# Variants of a nanobody against a helix-turn-helix protein

The target was a helix-turn-helix domain-containing protein: MEVTGMSDELLTVPEVMARLRVGRTTVYDLIRTRRLPSLTIGSSRRIPADGLRAFLASRLEEAA

The starting binder was a 119-residue nanobody (VHH): QVQLQESGGGLVQAGGSLRLSCAASGVTGIIVRMGWYRQAPGKEREFVAAITILGSINYADSVKGRFTISRDNAKNTVYLQMNSLKPEDTAVYYCAADEDFRGPTKDYWGQGTQVTVSS

Computed backbone of the complex, before any changes:
């Protein structure tokens, strides 16, 4: 049983850009429209990795 | 707008191999799925293989064990390694991609590349 998928990993905006292969404006638009969750740590914006996975999974199921 | 360009098609003898590539350009959203379909003369277009952004892979039963799909995560590029080719694999192979950004997923198609398998 692989039960290591419960990650608290937080991604920077550039890391999300790289994973999605999209520009900064697109990532901020996803955040602004609440399609991706975000947090502020100090003055830095972070995106939970689990939120990104959930977003992508929901879009794949809707397309299928 | 997303444009898909296939390459790697050609003529090969039965039992041979080919590797198809498909590169996406003009992408402004997220390519959540890329895959391959094929159409033989007089037949309807049929699914061959697909890979998702989360790494899920699906194959048509007729190609399992012979074809392998992969995706270059650094590029919006998908590959189809075709081994143990048979004359019935002869078809135009089309790349397809699903792009998602703000609404329903949009499907894009390439122009196709001919694969001909001779006996």

All structures and binding outcomes here were computed, not measured. Residues are numbered sequentially along each chain, not by an antibody scheme.

## The site

The site was mostly helical, with a hydrophobic surface formed by target Leu20, Phe55, Leu56, Ala57 and Leu60. The nanobody's first two binding loops, CDR1 and CDR2, covered this surface. The third, CDR3, met the target's charged Asp29, Arg35 and Arg59, while the framework lay against target Arg21. Each trial was built on and compared with the current lead, initially the starting binder.

## Trial 1: D100L

D100L lowered computed binding. Asp100 in CDR3 had formed salt bridges with target Arg35 and Arg59. Leucine is similar in shape but uncharged, so losing that attraction was a likely cause, although the variant could not be placed reliably on the target.

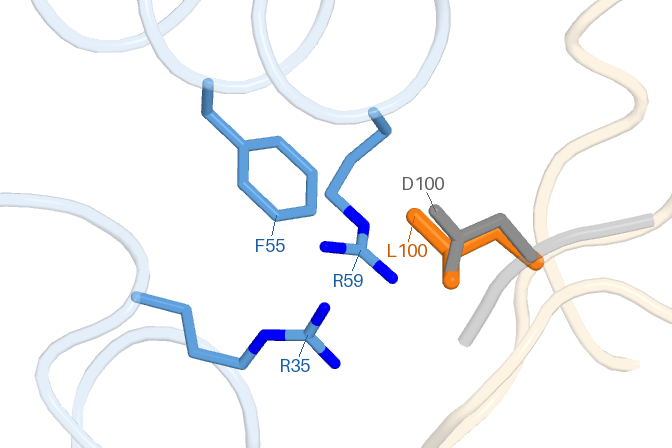
D100L overlaid on the earlier pose near target Arg35, Phe55 and Arg59, with the old side chain gray, the new one orange and target residues blue. Each close-up shows one of several predicted models, with close polar atoms joined by dashes; a bond that most other predictions lack is treated as absent in the text.

## Trial 2: G103I

With G103I, computed binding went down. Gly103 in CDR3 had made a backbone hydrogen bond with target Arg59. Glycine allows backbone shapes that a branched isoleucine resists, so the loop may have been distorted, but the new contacts were uncertain.

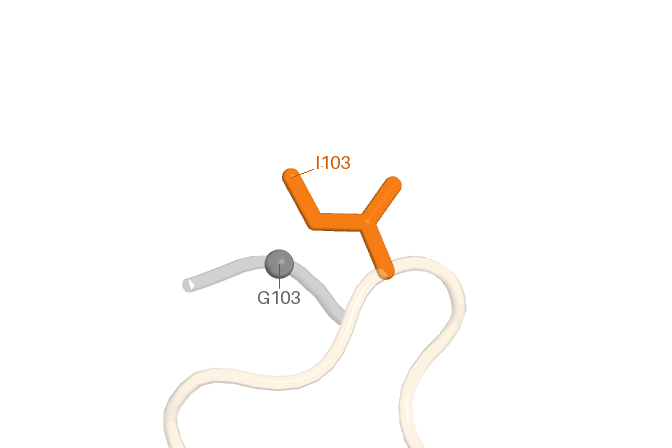
G103I overlaid on the earlier pose, with no target residue near enough to draw.

## Trial 3: V32I+T52D

V32I+T52D raised computed binding greatly and became the current lead. In CDR1, Val32 had rested against target Leu60; isoleucine, one carbon larger, reached Arg59 as well. In CDR2, Asp52 touched Leu60 as threonine had, with no new salt bridge. Framework Arg71 also gained contact with target Arg21.

Fuller packing by Ile32 was a plausible explanation, but neither mutation was tested alone, so the credit belonged to the pair.

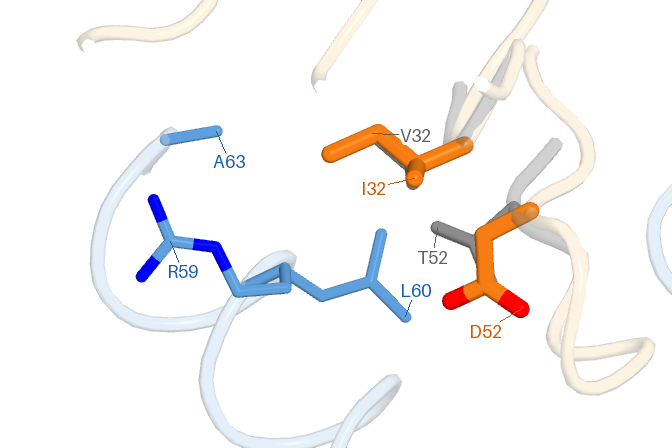
V32I+T52D beside target Arg59, Leu60 and Ala63.

## Trial 4: R33G

Computed binding fell sharply with R33G. In the current lead, Arg33 of CDR1 only grazed target Leu60 and Ala63, too little to explain the loss, and the variant's placement was unclear. Glycine may have removed support for the neighboring loops.

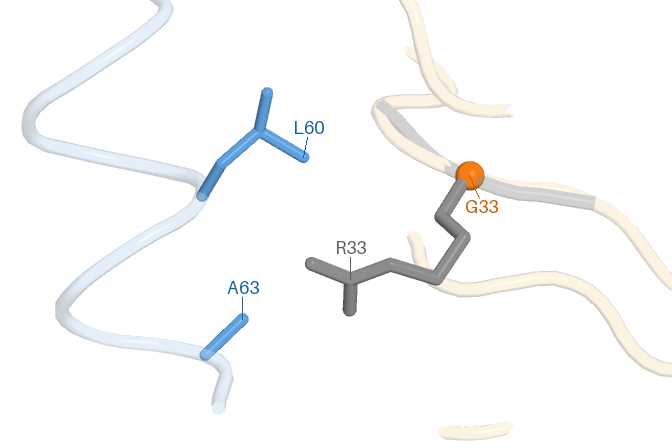
R33G superimposed on the earlier pose, with target Leu60 and Ala63.

## Trial 5: D100Q

D100Q brought computed binding down. Binder Asp100 had both lain against target Arg59 and formed a salt bridge with it. Neutral glutamine kept the packing but lost the bridge, and a new contact between binder Phe101 and target Asp29 did not compensate. Together with D100L, this suggested that the negative charge itself mattered.

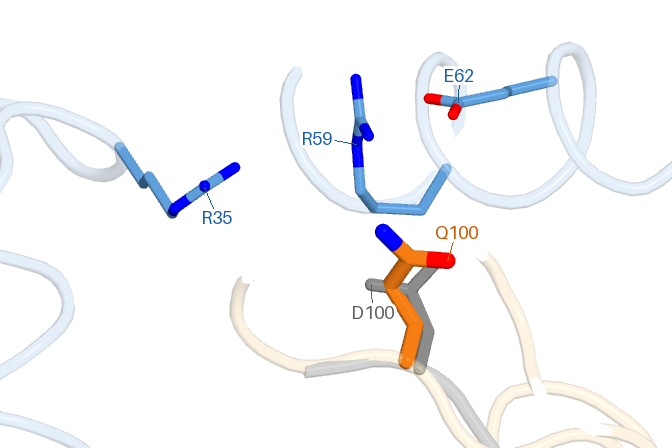
D100Q near target Arg35, Arg59 and Glu62.

## Trial 6: G29I+F101Q

G29I+F101Q caused a large drop in computed binding. Binder Gly29 had brushed target Val22, while Phe101 had leaned on target Thr26 and made a backbone hydrogen bond to Arg35. No dependable arrangement emerged for the variant. Crowding in CDR1, loss of the aromatic ring in CDR3, or both could have been responsible.

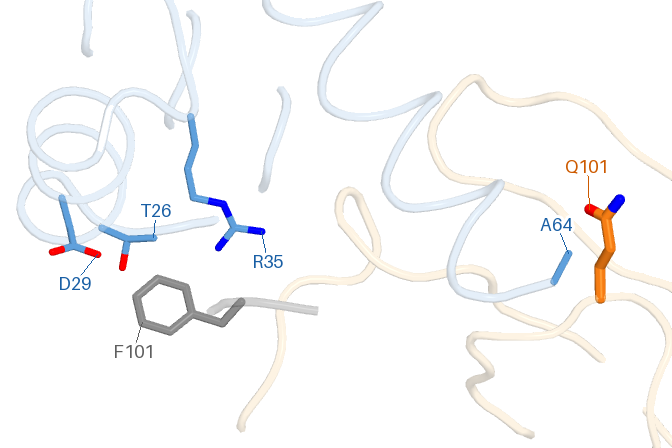
F101Q overlaid on the earlier pose, with target Thr26, Asp29, Arg35 and Ala64.

## Trial 7: I30L+F101T

Computed binding declined with I30L+F101T. Binder Leu30 retained isoleucine's contacts with target Leu20 and Phe55. Thr101 preserved the backbone hydrogen bond to target Arg35 but lost phenylalanine's contact with Thr26. That pointed toward the missing ring, though leucine's different branching might also have fitted less well.

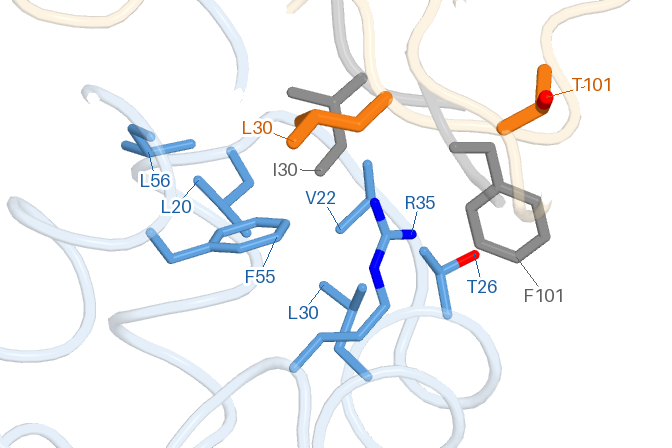
I30L+F101T among target residues including Leu20, Thr26, Arg35 and Phe55.

## Trial 8: L54F

L54F sent computed binding far down. Leu54 in CDR2 had nestled against target Arg53, Leu56, Ala57 and Leu60, along one face of a helix. Phenylalanine is also hydrophobic, but its larger, rigid ring probably suited that surface poorly. Its own contacts could not be assigned with confidence.

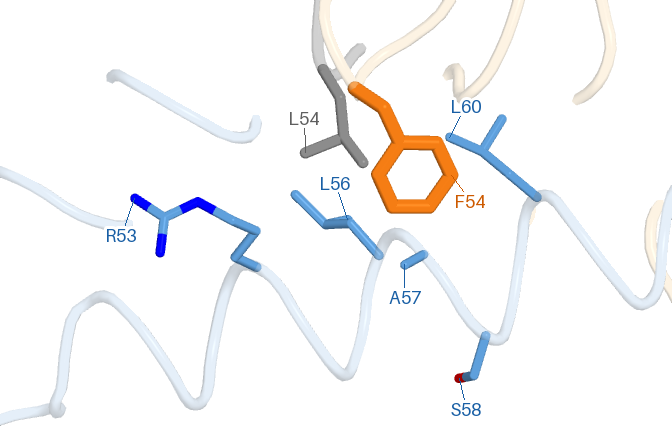
L54F laid onto the earlier pose, with target Arg53, Leu56, Ala57, Ser58 and Leu60.

## Trial 9: I32R

After I32R, computed binding dropped steeply. Binder Ile32 had packed against target Arg59 and Leu60. The variant's position was uncertain, but in the old arrangement arginine would have brought a positive charge beside another arginine and a nonpolar leucine, both unfavorable neighbors.

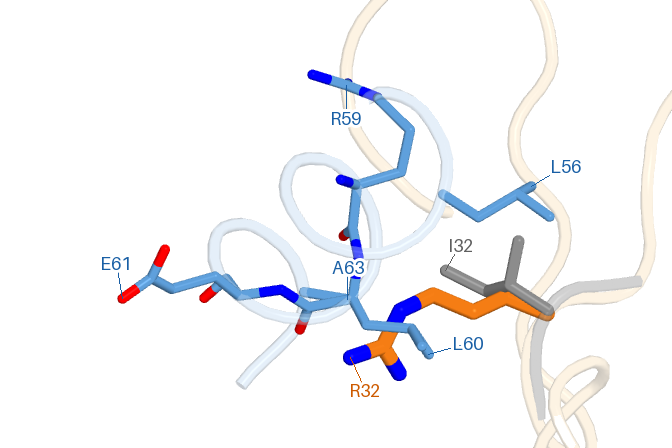
I32R overlaid on the earlier pose, near target residues including Leu56, Arg59 and Leu60.

## Trial 10: L54G+T105N

L54G+T105N reduced computed binding greatly. Glycine removed the binder side chain that had covered target Arg53, Leu56, Ala57 and Leu60, while the more polar asparagine replaced a CDR3 threonine resting on target Ala63. Either could have cost nonpolar contact, and there was no trustworthy model of the complex to distinguish them.

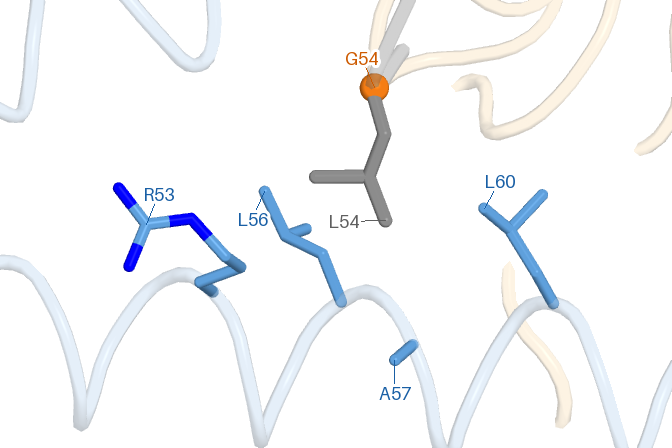
L54G superimposed on the earlier pose, with target Arg53, Leu56, Ala57 and Leu60.

## Trial 11: R33Y

Computed binding went far down with R33Y. Binder Arg33 had only light contact with target Leu60 and Ala63, and the tyrosine variant could not be positioned reliably. Since both glycine and a bulky ring fared badly, arginine's charge or flexible reach may have mattered, but the contacts did not show how.

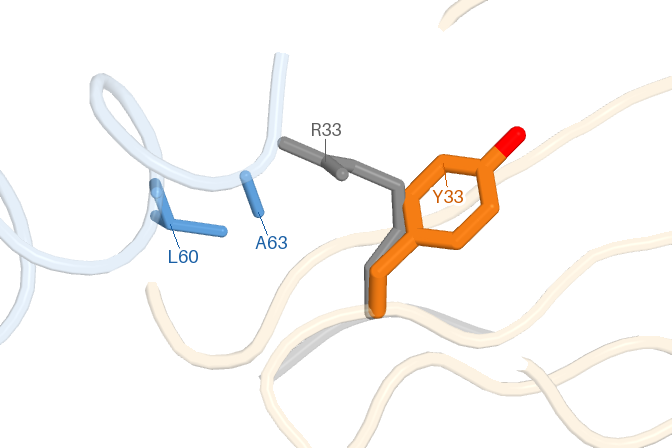
R33Y laid onto the earlier pose beside target Leu60 and Ala63.

## Trial 12: D100F+F101S

D100F+F101S produced a steep fall in computed binding. The pair removed both the binder carboxylate that had paired with target Arg59 and the ring that had touched target Thr26. The new geometry was unresolved, but the result agreed with earlier losses involving these positions.

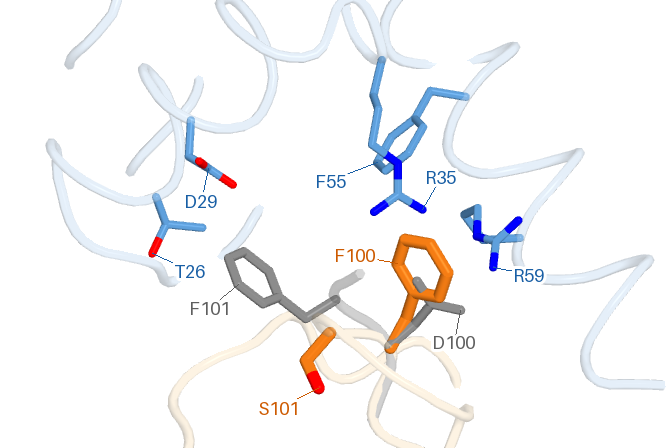
D100F+F101S overlaid on the earlier pose, with target Thr26, Asp29, Arg35, Phe55 and Arg59.

## Trial 13: D98T

With D98T, computed binding went up, and the mutation joined V32I+T52D in the current lead. Asp98 in CDR3 had made no consistent target contact, whereas Thr98 lightly touched target Ala63. Elsewhere, binder Arg102 no longer sat close to the like-charged target Arg32. So faint a new contact suggested an indirect benefit, perhaps a loop adjustment that eased repulsion.

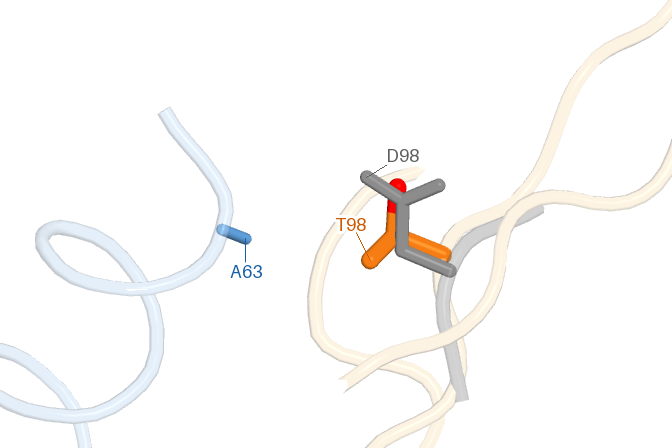
D98T beside target Ala63.

## Trial 14: S56G+D100F

S56G+D100F lowered computed binding sharply. Ser56 in CDR2 had no regular partner on the target, whereas Asp100 had formed the salt bridge to target Arg59. Losing that charge was the likelier cause, given the other substitutions there. However, the variant's placement was doubtful, and glycine might also have loosened CDR2.

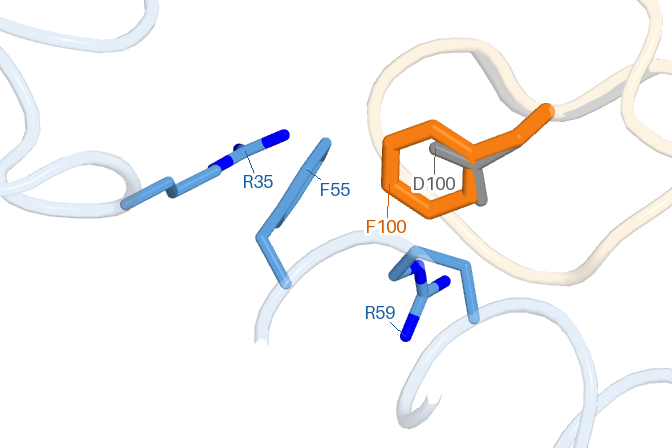
D100F superimposed on the earlier pose, with target Arg35, Phe55 and Arg59.

## Trial 15: R102L+T105Y

A large decrease in computed binding followed R102L+T105Y. Binder Arg102 had formed a salt bridge with target Asp29, which leucine cannot make. Tyrosine also added bulk where binder Thr105 had met target Ala63. Both were plausible costs, though the predicted complex was too uncertain to confirm either.

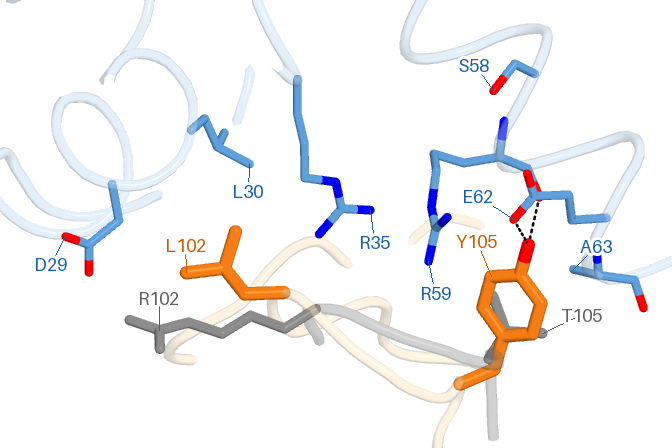
R102L+T105Y near target residues including Asp29, Arg35, Arg59 and Ala63.

## Trial 16: G29L

G29L drove computed binding far down. Binder Gly29 had only skimmed target Val22, and leucine's contacts could not be established. This single mutation suggested that CDR1 needed glycine's small size or backbone freedom, which would also fit the loss with G29I+F101Q.

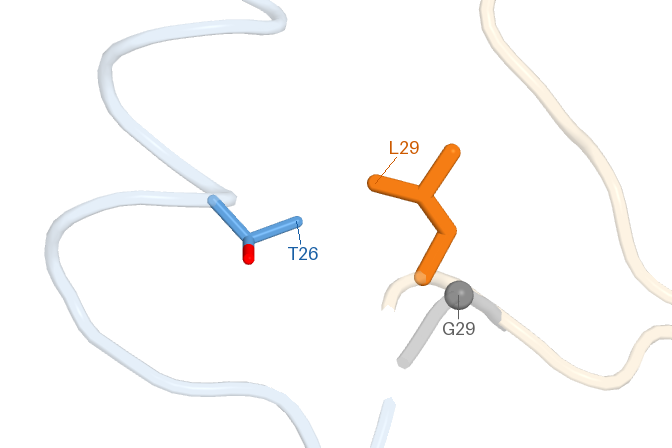
G29L near target Thr26.

## Trial 17: T98E+T105S

Computed binding fell heavily with T98E+T105S. Both binder threonines had touched target Ala63, Thr98 only faintly. Glutamate restored a negative charge where aspartate had been less favorable, and serine removed a methyl group available for packing. Either might have hurt; the variant had no well-defined position on the target.

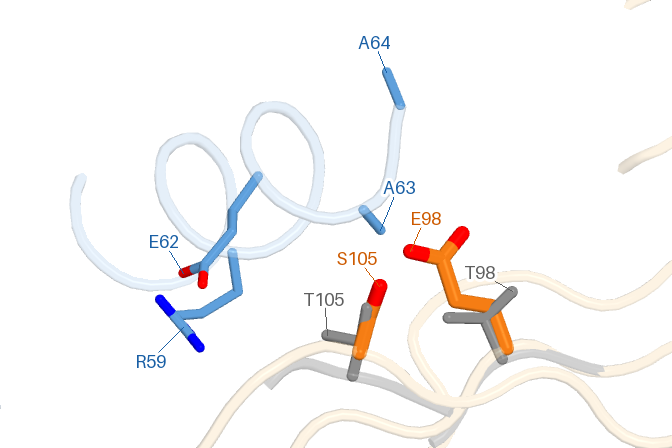
T98E+T105S overlaid on the earlier pose, with target Arg59, Glu62, Ala63 and Ala64.

## Trial 18: L54W+R102N

L54W+R102N cut computed binding by a wide margin. Tryptophan put a large double ring where binder Leu54 had fitted the target helix around Leu56 and Ala57, and asparagine removed the charge that had paired with target Asp29. Without a reliable structure, crowding and the lost salt bridge both remained possible causes.

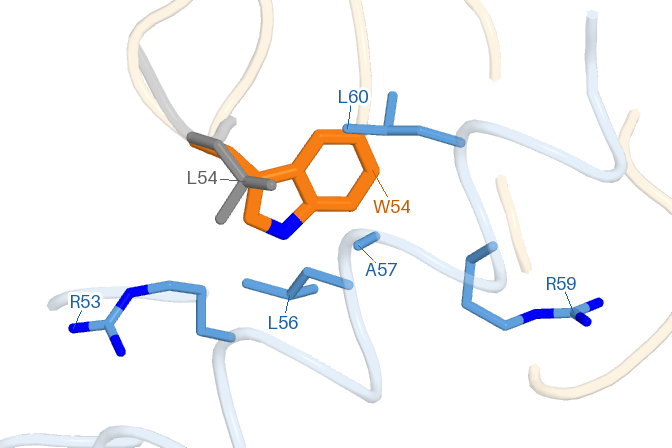
L54W laid onto the earlier pose, with target Arg53, Leu56, Ala57, Arg59 and Leu60.

## Trial 19: G29D+I30T

With G29D+I30T, computed binding dropped greatly. Aspartate added size and charge where binder Gly29 had grazed target Val22, and threonine put a hydroxyl where Ile30 had met target Leu20 and Phe55. Polar groups probably suited this hydrophobic patch poorly, although the new contacts were uncertain and the two effects could not be separated.

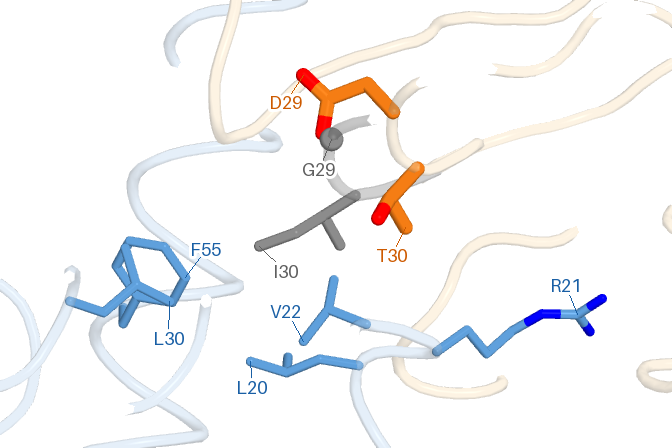
G29D+I30T near target Leu20, Arg21, Val22, Leu30 and Phe55.

## The resulting design

The best design in the series was that of trial 13, carrying V32I+T52D+D98T. Its computed binding was far above that of the start, and its interface was predicted with moderate confidence.

Its sequence was: QVQLQESGGGLVQAGGSLRLSCAASGVTGIIIRMGWYRQAPGKEREFVAAIDILGSINYADSVKGRFTISRDNAKNTVYLQMNSLKPEDTAVYYCAATEDFRGPTKDYWGQGTQVTVSS

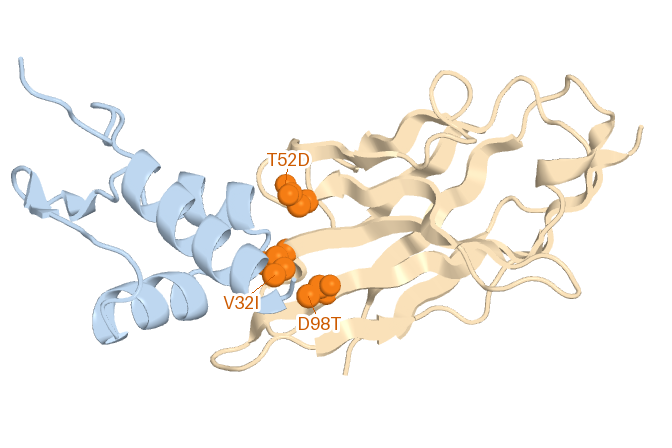
The whole final complex, with the target pale blue, the binder pale orange and the side chains changed by V32I+T52D+D98T as orange spheres.

## What this target wants from a binder

The predictions favored aliphatic side chains over the target's hydrophobic surface: binder Ile30 against Leu20 and Phe55, Ile32 against Arg59 and Leu60, Ile53 against Leu20 and Leu56, and Leu54 along the helix from Arg53 to Leu60. Ile32 was favored jointly with Asp52, and Ile53 was never varied. Neither were the framework residues Asp72, Asn73 and Lys75, which made backbone hydrogen bonds to target Arg21.

In CDR3, the predictions favored complementary charges, with Asp100 facing target Arg59 and Arg102 facing target Asp29. They also favored glycine at 103 and threonines at 98 and 105, near target Ala63. Binder Gly29, Arg33 and Phe101 appeared worth keeping despite lacking prominent contacts in the final model, though the evidence for positions 30, 101, 102 and 105 came only from paired mutations.

The changes to avoid, by these predictions, were bulk at binder positions 29 and 103, a positive charge at 32, an aromatic ring at 54, an acid at 98 and loss of the negative charge at 100.